This note describes a series of substitutions in a 68-residue minibinder directed at the transcription antitermination protein NusB from Planctomycetaceae, a bacterial protein that takes part in transcription antitermination. Structures and binding outcomes alike were estimated by computation, and none has been measured.

The target, numbered from 1 along the chain shown, had the sequence MPRRSDARRQALQMLYLVDQNPDADTHWIRTSLQEELKTEQLVDLAWSLFTGVREYCSQIDQQIVDVAANWRIERMAPTDRNVIRLGVFEIQYFGTPAAVVLNECIELAREYGTENSPSFVNGVLDKLTASESSSLTTKDESGTV
The starting binder, numbered in the same way, had the sequence PFLKDILQMVVNFFKNFERSLERALRRGESVREVFEDFPDHFEQFLKIFRALLRQFFRQVLRRFRRRR

This is the structural model for those sequences.
Amino acid sequence: MPRRSDARRQALQMLYLVDQNPDADTHWIRTSLQEELKTEQLVDLAWSLFTGVREYCSQIDQQIVDVAANWRIERMAPTDRNVIRLGVFEIQYFGTPAAVVLNECIELAREYGTENSPSFVNGVLDKLTASESSSLTTKDESGTV
Amino acid sequence: PFLKDILQMVVNFFKNFERSLERALRRGESVREVFEDFPDHFEQFLKIFRALLRQFFRQVLRRFRRRR
């Protein structure tokens, strides 16, 4: 939905900013989100995504490294790694359906990345969801019809 | 504070590029990868930078349009 995509877009922009400015004052960020997003619900979503990625950054980066063989996270373009971080957080910690997250992250990569960013982001997140699917397939056989 | 952090991104983008060059030279590695990565990283930086600047100016204009 376009409205939730706006919240994700805002979260990405702020994640990129603090990634480049570790000393940035985050007090203004929530106020800025409130001025850009139409509802408090969307502001809360964007804020939860922003703070959540930052809070779980080491665990998220570890998962990225685990599935992105031969890729070093410091060599990733900052936009691409933050799109991937957002995607991992939303799938693993926020509970958004993986198909939705994959589509939204590809669109963010198309909007903010380069020509190769959508395919790169898709490749990394697809490997992550394939790993999850392997685990879920085992659980699905034991727990679902 | 918003504008200050946006402008600091510019400084830090180039500082990070310089740091990447310095690291490659220190390791005796080719700087080719650093220069090959730069155009893509700069393009992405510009997209975010433009988006944040547009957002800042929109918020400034909104404050000027608070007449009622």
């Amino acid at each position: 939905m376009p409205r939730r995509s706006d919240a994700r877009r805002q979260a990405l922009q702020m994640l990129y900013l603090v990634d480049q400015n570790p000393d940035a004052d985050t007090h203004w960020i929530r106020t800025s989100l409130q001025e850009e997003l139409k509802t408090e619900q969307l502001v809360d979503l964007a804020w939860s995504l922003f703070t959540g990625v930052r809070e779980y950054c080491s665990q998220i980066d570890q998962q990225i490294v685990d599935v992105a063989a031969n890729w070093r996270i410091e060599r990733m373009a900052p936009t691409d790694r933050n799109v991937i971080r957002l995607g991992v957080f939303e799938i693993q910690y926020f509970g958004t359906p993986a198909a939705v997250v994959l589509n939204e992250c590809i669109e963010l990569a198309r909007e903010y990345g380069t020509e190769n960013s959508p395919s790169f982001v898709n490749g990394v997140l697809d490997k992550l969801t394939a790993s999850e699917s392997s685990s879920l397939t085992t659980k699905d056989e034991s727990g679902t019809v | 504070p918003f504008l200050k952090d946006i402008l600091q991104m510019v400084v830090n983008f180039f500082k990070n590029f310089e740091r990447s060059l310095e690291r490659a030279l220190r390791r005796g590695e080719s700087v080719r990868e650093v220069f090959e990565d730069f155009p893509d990283h700069f393009e992405q930086f510009l997209k975010i930078f433009r988006a944040l600047l547009r957002q800042f100016f929109r918020q400034v204009l909104r404050r000027f349009r608070r007449r009622r």

The binder was modelled as two helices lying against the target. Near the start of helix 1, Phe2 lay against target Trp28, while Asp5 hydrogen-bonded with target Asn21 and Trp28. Met9, one or two turns further on, sat against target Tyr16 and Leu17. Helix 2 covered more ground. Its early acids, Glu33 and Asp37, formed salt bridges with target Arg75. Gln44 hydrogen-bonded with target Thr79, Asp80 and Ser117, and Ile48 rested between target Tyr16 and Tyr112. Towards the end of the helix, Gln55, Arg58, Gln59 and Arg62 met a polar stretch of the target around Ser32, Glu35 and Glu36. Each trial below was compared with the best design up to that point, called the template.

In trial 1, provided D5K/M9Y/Q44F was present, the binder's hold on the target was predicted to loosen by a large margin. In the template, Asp5 and Met9 of helix 1 held the contacts given above, and Gln44 of helix 2 both hydrogen-bonded and lay close to target Gly113 and Thr114. The triple variant gave no reliable model of the complex, so its new contacts could not be read. D5K reversed a charge and Q44F removed a polar group from a hydrogen-bonding site, and either may have contributed, but the three effects could not be separated. The template was retained.

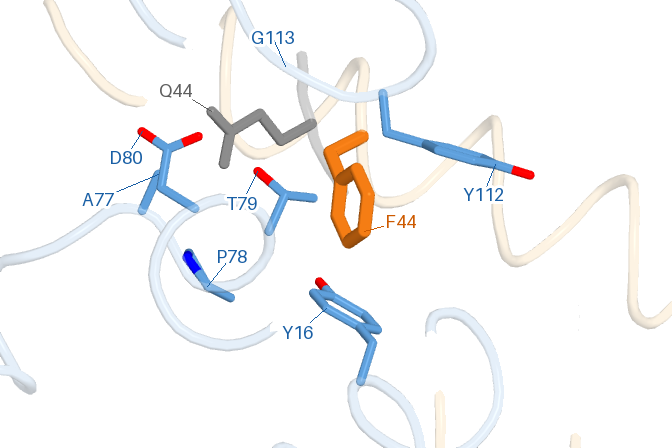
Close-up of Q44F, with the old side chain in gray, the new one in orange and target residues including Thr79, Asp80, Tyr112 and Gly113 in blue. The close-ups each come from a single predicted structure, whose polar contacts are dashed; the discussion ignores those that don't recur across predictions.

In trial 2, carrying M9S, the binder was predicted to bind worse than the template. Met9 had lain against target Tyr16 and Leu17 from the middle of helix 1. Ser9 made only faint contact with target Leu17, Gln20 and Asn21, although His41 gained hydrogen bonds to the backbone of target Arg75 and Ala77. The likely reason is that serine was too small and too polar to replace methionine's hydrophobic surface. M9S was not carried forward.

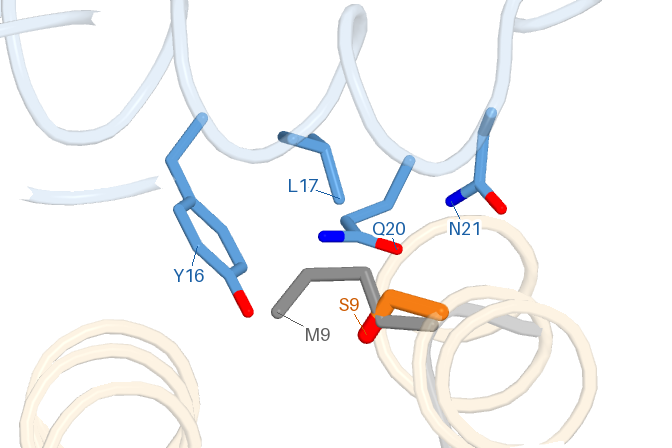
Close-up of M9S beside target Tyr16, Leu17, Gln20 and Asn21.

In trial 3, carrying F2M, the binder was, in relation to the template, improved in predicted binding. Phe2, at the start of helix 1, had touched target Trp28; Met2 kept that contact and also reached target Ser32. Elsewhere, Gln55 exchanged a hydrogen bond with target Ser32 for one with target Gln13, and Gln44 lost its bond to target Thr79. Methionine is hydrophobic without being aromatic, and this site apparently did not need an aromatic ring against the tryptophan. F2M was accepted, and the design carrying it became the template.

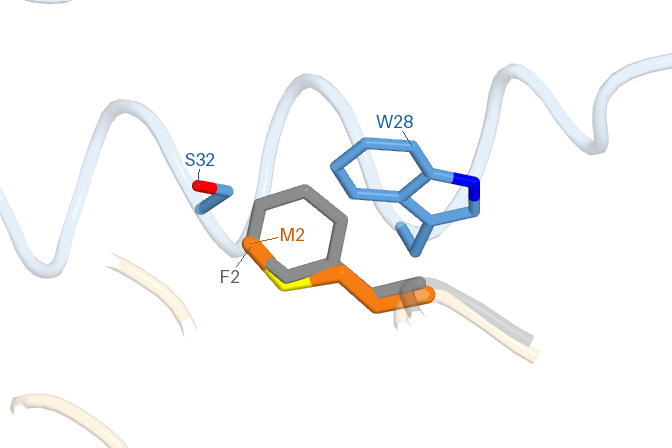
Close-up of F2M beside target Trp28 and Ser32.

In trial 4, as a result of Q8L/E43Y/Q59Y, affinity toward the target was predicted to be lost. Leu8, on helix 1, stayed against target Asn21 as Gln8 had. On helix 2, Glu43 had rested on target Thr114, but Tyr43 held no lasting contact. Gln59 had hydrogen-bonded with target Ser32 and Glu36, whereas Tyr59 only grazed target Thr31 and Glu35. The lost hydrogen bonds at position 59 offer a plausible explanation, though the three substitutions were never tested apart. The template stayed as it was.

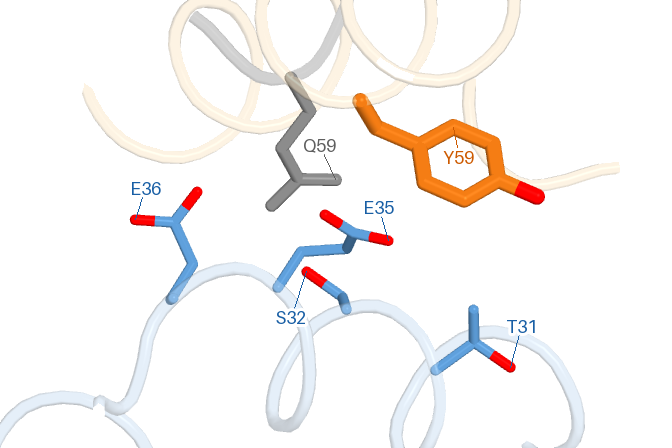
Close-up of Q59Y beside target Thr31, Ser32, Glu35 and Glu36.

Trial 5 meant flagging E33Y — probably indistinguishable from the template, according to the prediction. Glu33, at the beginning of helix 2, had both touched target Arg75 and formed a salt bridge with it. Tyr33 gave up the salt bridge but still lay against the arginine. That remaining contact, together with the nearby salt bridge from Asp37, may have made up for the lost charge. E33Y was not adopted.

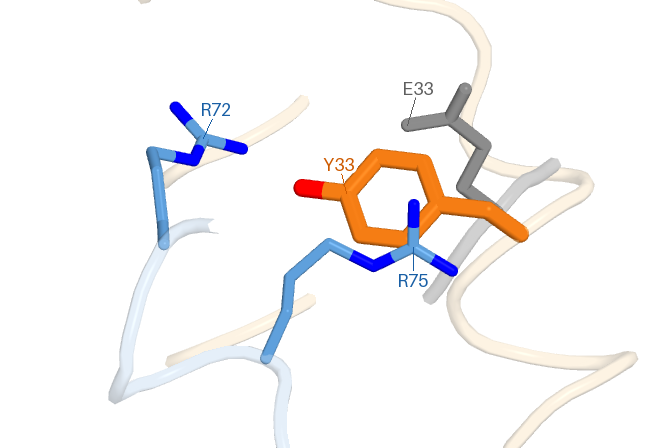
Close-up of E33Y beside target Arg72 and Arg75.

In trial 6, if the binder took on K47S/I48E/L52Y, its engagement with the target would likely be severely impaired. All three positions lie on helix 2. Lys47 had touched target Tyr112 and hydrogen-bonded to the backbone of target Gly113, Ile48 had sat against target Tyr16 and Tyr112, and Leu52 had met target Met14 and Leu17. The variant's modelled placement was too uncertain for its contacts to be described. Putting a negative charge at position 48, among largely hydrophobic contacts, is a reasonable suspect, but the trial did not isolate it. The template was unchanged.

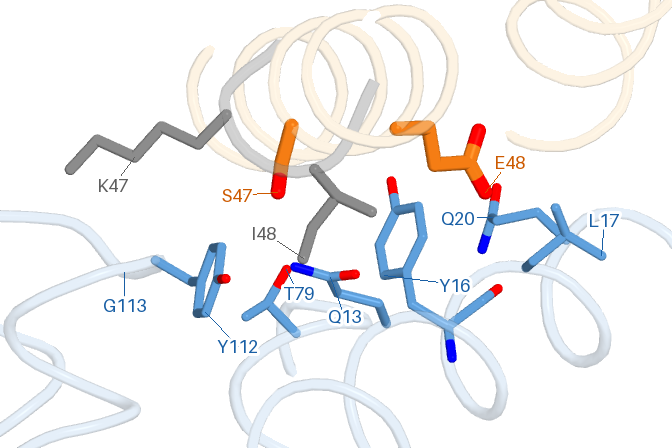
Close-up of I48E and K47S, with the variant laid onto the earlier design's pose, near target Tyr16, Leu17, Tyr112 and Gly113.

In trial 7, provided M9R/K47Y/R58E was present, the binder's hold on the target was predicted to loosen greatly. Met9 had supplied hydrophobic contact with target Tyr16 and Leu17, Lys47 had engaged target Tyr112 and Gly113, and Arg58, late in helix 2, had formed a salt bridge with target Glu36. Again the model was not dependable enough to show what replaced these contacts. R58E placed a negative charge where the target is itself acidic, so repulsion may have contributed; the share of each substitution remained unknown. None was kept.

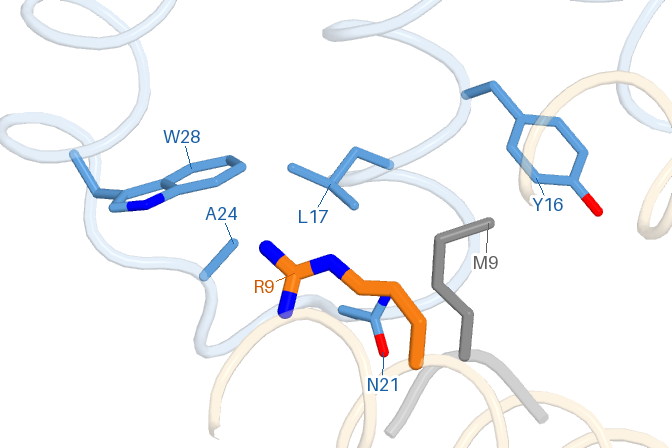
Close-up of M9R near target Tyr16, Leu17, Asn21, Ala24 and Trp28.

In trial 8, carrying N16I, the binder was predicted to bind like the template. Asn16, in the second half of helix 1, had hydrogen-bonded with target Gln20, and Ile16 made only slight contact with the same residue. Meanwhile Gln44 regained a hydrogen bond with target Thr79, and Ile48 came to rest on target Gln13. These gains may have offset the lost bond, which in any case did not appear essential. N16I was set aside.

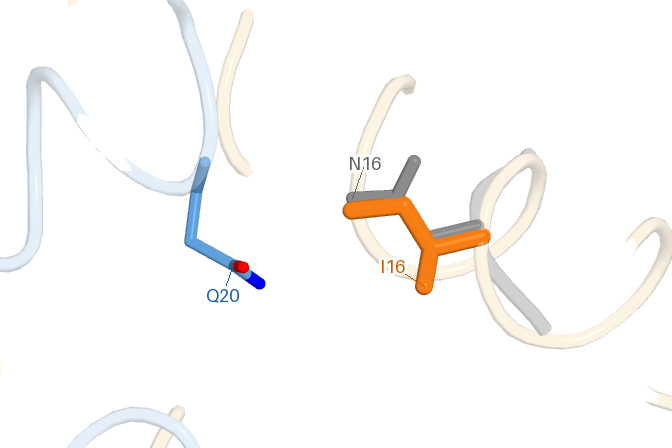
Close-up of N16I beside target Gln20.

In trial 9, carrying F45Y, the binder was, in relation to the template, impaired in predicted binding. Phe45, on helix 2, had lain against target Tyr16. Tyr45 kept the aromatic ring but added a hydroxyl group, and its contact with target Tyr16 became marginal. The added polarity may have been unwelcome here, since no new hydrogen bond appeared in return. Phe45 stayed in the template.

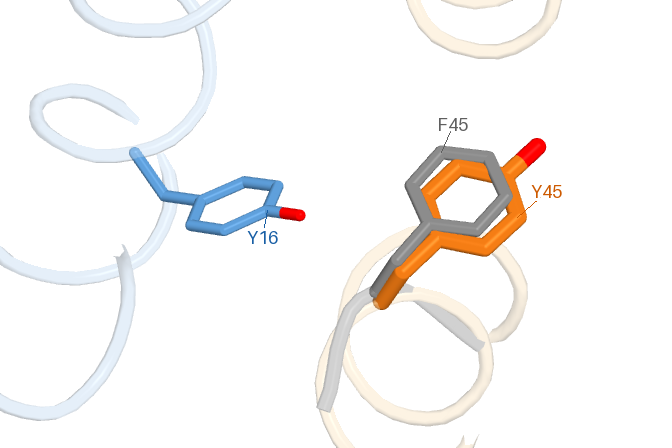
Close-up of F45Y beside target Tyr16.

In trial 10, as a result of M2L/E33N/D37I, affinity toward the target was predicted to be lost. On helix 1, Leu2 kept the contact with target Trp28 but not the one with target Ser32. On helix 2, Glu33 and Asp37 had both formed salt bridges with target Arg75, while Asn33 and Ile37 held no steady contact with the target. Removing both acids left that arginine without either partner, which probably mattered, although the contribution of M2L could not be excluded. The template was retained.

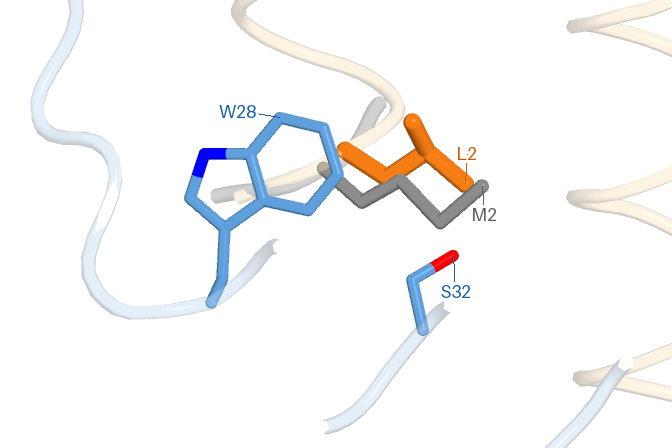
Close-up of M2L beside target Trp28 and Ser32.

Trial 11 meant flagging K47E — probably indistinguishable from the template, according to the prediction. Lys47 had lain against target Tyr112 and hydrogen-bonded to the backbone of target Gly113. Glu47 only skimmed the tyrosine, and Gln44 exchanged hydrogen bonds with target Asp80 and Ser117 for one with target Thr79. The contacts do not explain why so much rearrangement cost nothing. They suggest only that the lysine was not indispensable. K47E was not carried forward.

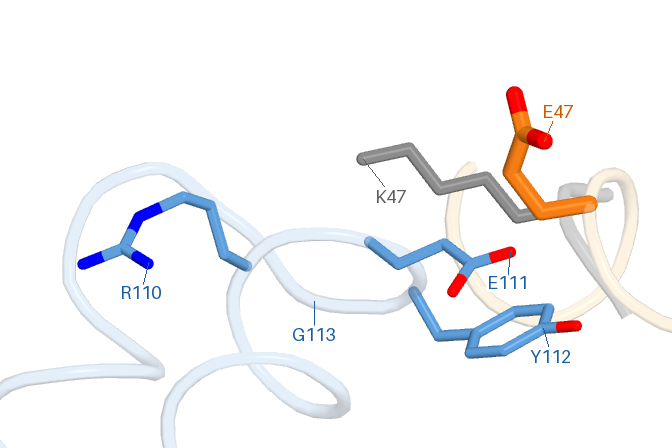
Close-up of K47E near target Arg110, Glu111, Tyr112 and Gly113.

In trial 12, if the binder took on P1G/I48M/Q55L, its engagement with the target would likely be enhanced. Gly1, at the chain's start, touched target Trp28 only lightly, much as Pro1 had. On helix 2, Ile48 had met target Tyr16 and Tyr112; Met48 kept both and added target Leu12 and Gln13. Leu55 gave up hydrogen bonds with target Gln10 and Gln13 but remained against target Glu36. Gln44 gained hydrogen bonds with target Thr79, while Phe45 lost its contact with target Tyr16. The broader hydrophobic contact of Met48 is the most visible gain, yet the improvement belonged to the set as a whole. All three substitutions were accepted, and this design became the template.

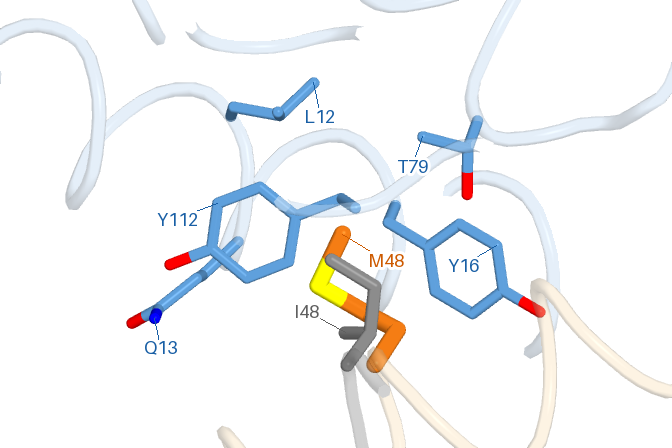
Close-up of I48M beside target Leu12, Gln13, Tyr16, Thr79 and Tyr112.

In trial 13, provided L55V was present, the binder's hold on the target was predicted to hold steady. Val55, like Leu55 before it on helix 2, lay against target Glu36. His41 lost a hydrogen bond to the backbone of target Ala77. Both side chains are hydrophobic and differ modestly in size, which fits the lack of change. L55V was not adopted.

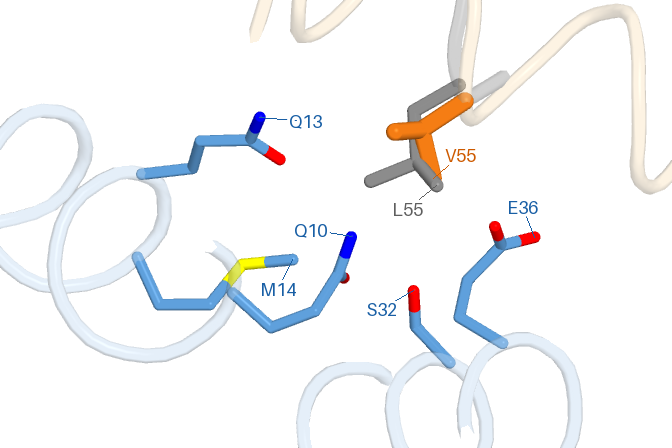
Close-up of L55V near target Gln10, Gln13, Met14, Ser32 and Glu36.

In trial 14, carrying D40V, the binder was predicted to bind like the template. Asp40, in the first part of helix 2, had touched target Thr114, and Val40 did the same. The bond from His41 to the backbone of target Ala77 was again lost. Asp40 had formed no salt bridge, so its charge probably counted for little. Asp40 remained.

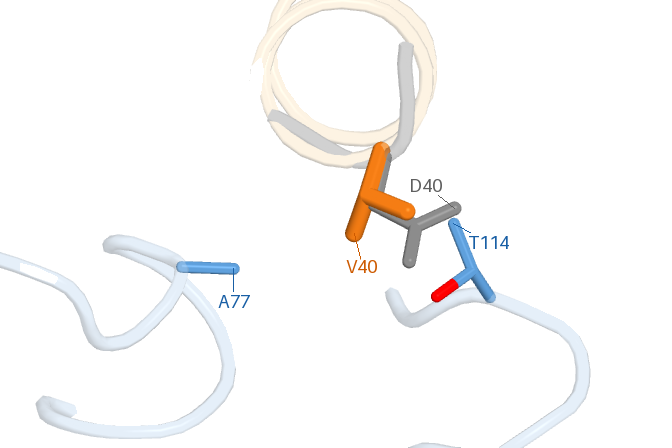
Close-up of D40V beside target Ala77 and Thr114.

In trial 15, carrying D40L, the binder was, in relation to the template, unchanged in predicted binding. Leu40 kept the contact with target Thr114, and nothing else at the interface was altered. A larger hydrophobic side chain thus appeared to be tolerated here as readily as valine, without any added benefit. The template again kept Asp40.

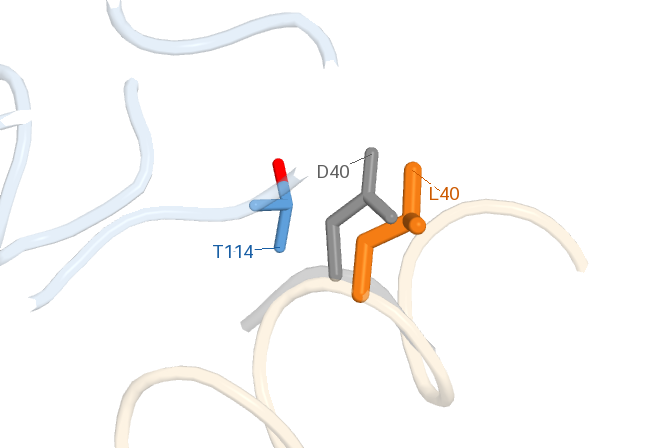
Close-up of D40L beside target Thr114.

In trial 16, as a result of D5P/R27S/M48F, affinity toward the target was predicted to be lost by a large margin. On helix 1, Pro5 kept a backbone hydrogen bond to target Asn21 and the contact with target Ala24, but lost the side-chain bonds to target Trp28 and to the backbone of target Asp25. Ser27 removed a positive charge that had sat near target Arg72. On helix 2, Phe48 preserved every contact of Met48 and added target Thr79. The missing polar bonds of Asp5 are therefore the likeliest loss, though the substitutions were not separated. None was retained.

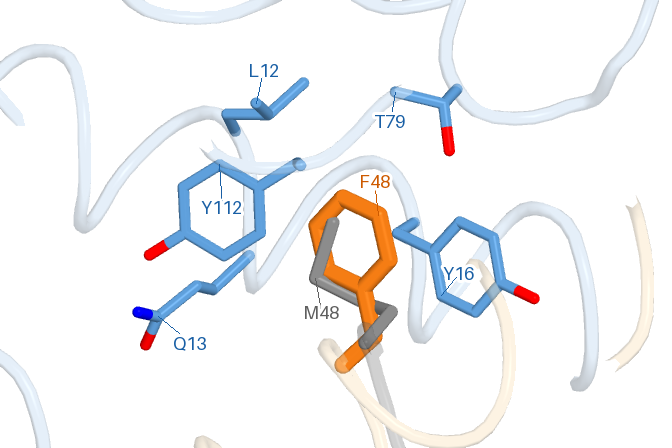
Close-up of M48F beside target Leu12, Gln13, Tyr16, Thr79 and Tyr112.

Trial 17 meant flagging M48R — probably far looser than the template, according to the prediction. Met48 had touched target Leu12, Gln13, Tyr16 and Tyr112 from the middle of helix 2; Arg48 held none of them steadily. The whole binder shifted on the target, and Lys47 lost its contact with target Tyr112. A charged side chain was probably a poor substitute in this mainly hydrophobic setting. The template kept Met48.

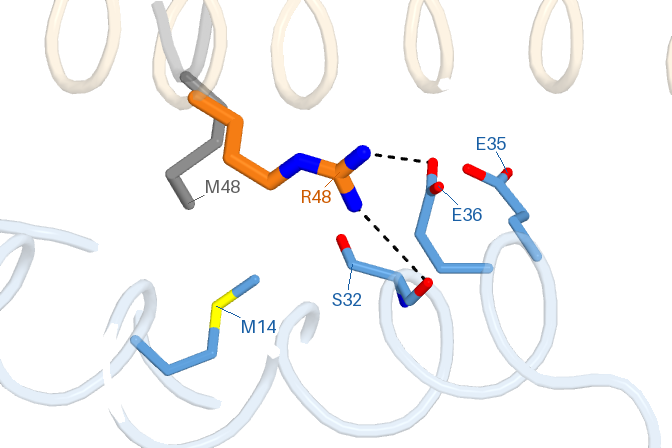
Close-up of M48R, with the old binder laid onto the new pose, near target Met14, Ser32, Glu35 and Glu36.

In trial 18, if the binder took on F57R, its engagement with the target would likely be preserved. Phe57, late in helix 2, had no steady contact with the target, and neither did Arg57. With the position away from the interface, the change from an aromatic to a charged side chain had little opportunity to affect binding directly. F57R was not carried forward.

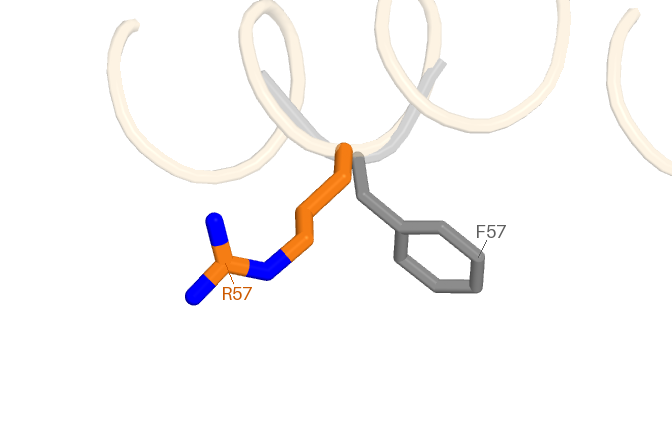
Close-up of F57R, where no target residue was close enough to be drawn.

The best design overall was therefore the one accepted in trial 12, which carried P1G/F2M/I48M/Q55L relative to the start and was predicted to bind far better than it. Its sequence was GMLKDILQMVVNFFKNFERSLERALRRGESVREVFEDFPDHFEQFLKMFRALLRLFFRQVLRRFRRRR

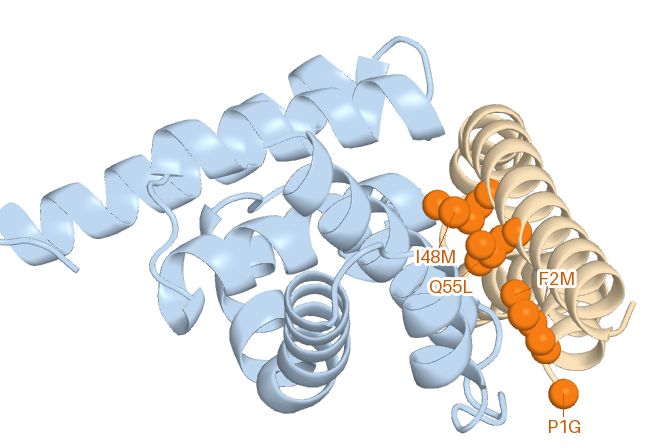
The whole final complex, with the target in pale blue, the binder in pale orange and the side chains that differ from the start shown as orange spheres.

Taken together, the predictions favored a binder that met this target with a hydrophobic center and charged or polar flanks. At the center, position 48 favored methionine against target Leu12, Gln13, Tyr16 and Tyr112. Arginine there was strongly disfavored on its own, and glutamate was part of a set that failed. Position 9 favored methionine over serine, and position 45 favored phenylalanine over tyrosine. At position 2, methionine against target Trp28 was preferred to phenylalanine.

Around this center, the predictions favored keeping Asp5 for its hydrogen bonds near target Asn21, Asp25 and Trp28, and Gln44 for those around target Thr79, although both were altered only within sets. At least one acid facing target Arg75 seemed advisable: Glu33 alone could be replaced by tyrosine, but losing both Glu33 and Asp37 accompanied a weaker prediction. Near target Glu35 and Glu36, arginines such as Arg58 and Arg62 suited the negative charge, and Gln59 added hydrogen bonds; an acid at position 58 is best avoided, with the caution that it too was tried only in company.

Other positions were more forgiving. Position 40 accepted aspartate, valine or leucine, position 55 accepted leucine or valine, and single substitutions at positions 16, 47 and 57 changed little. The main things to avoid, on these predictions, were charge at position 48, the loss of hydrophobic bulk at position 9, and several simultaneous changes to residues that already held the interface.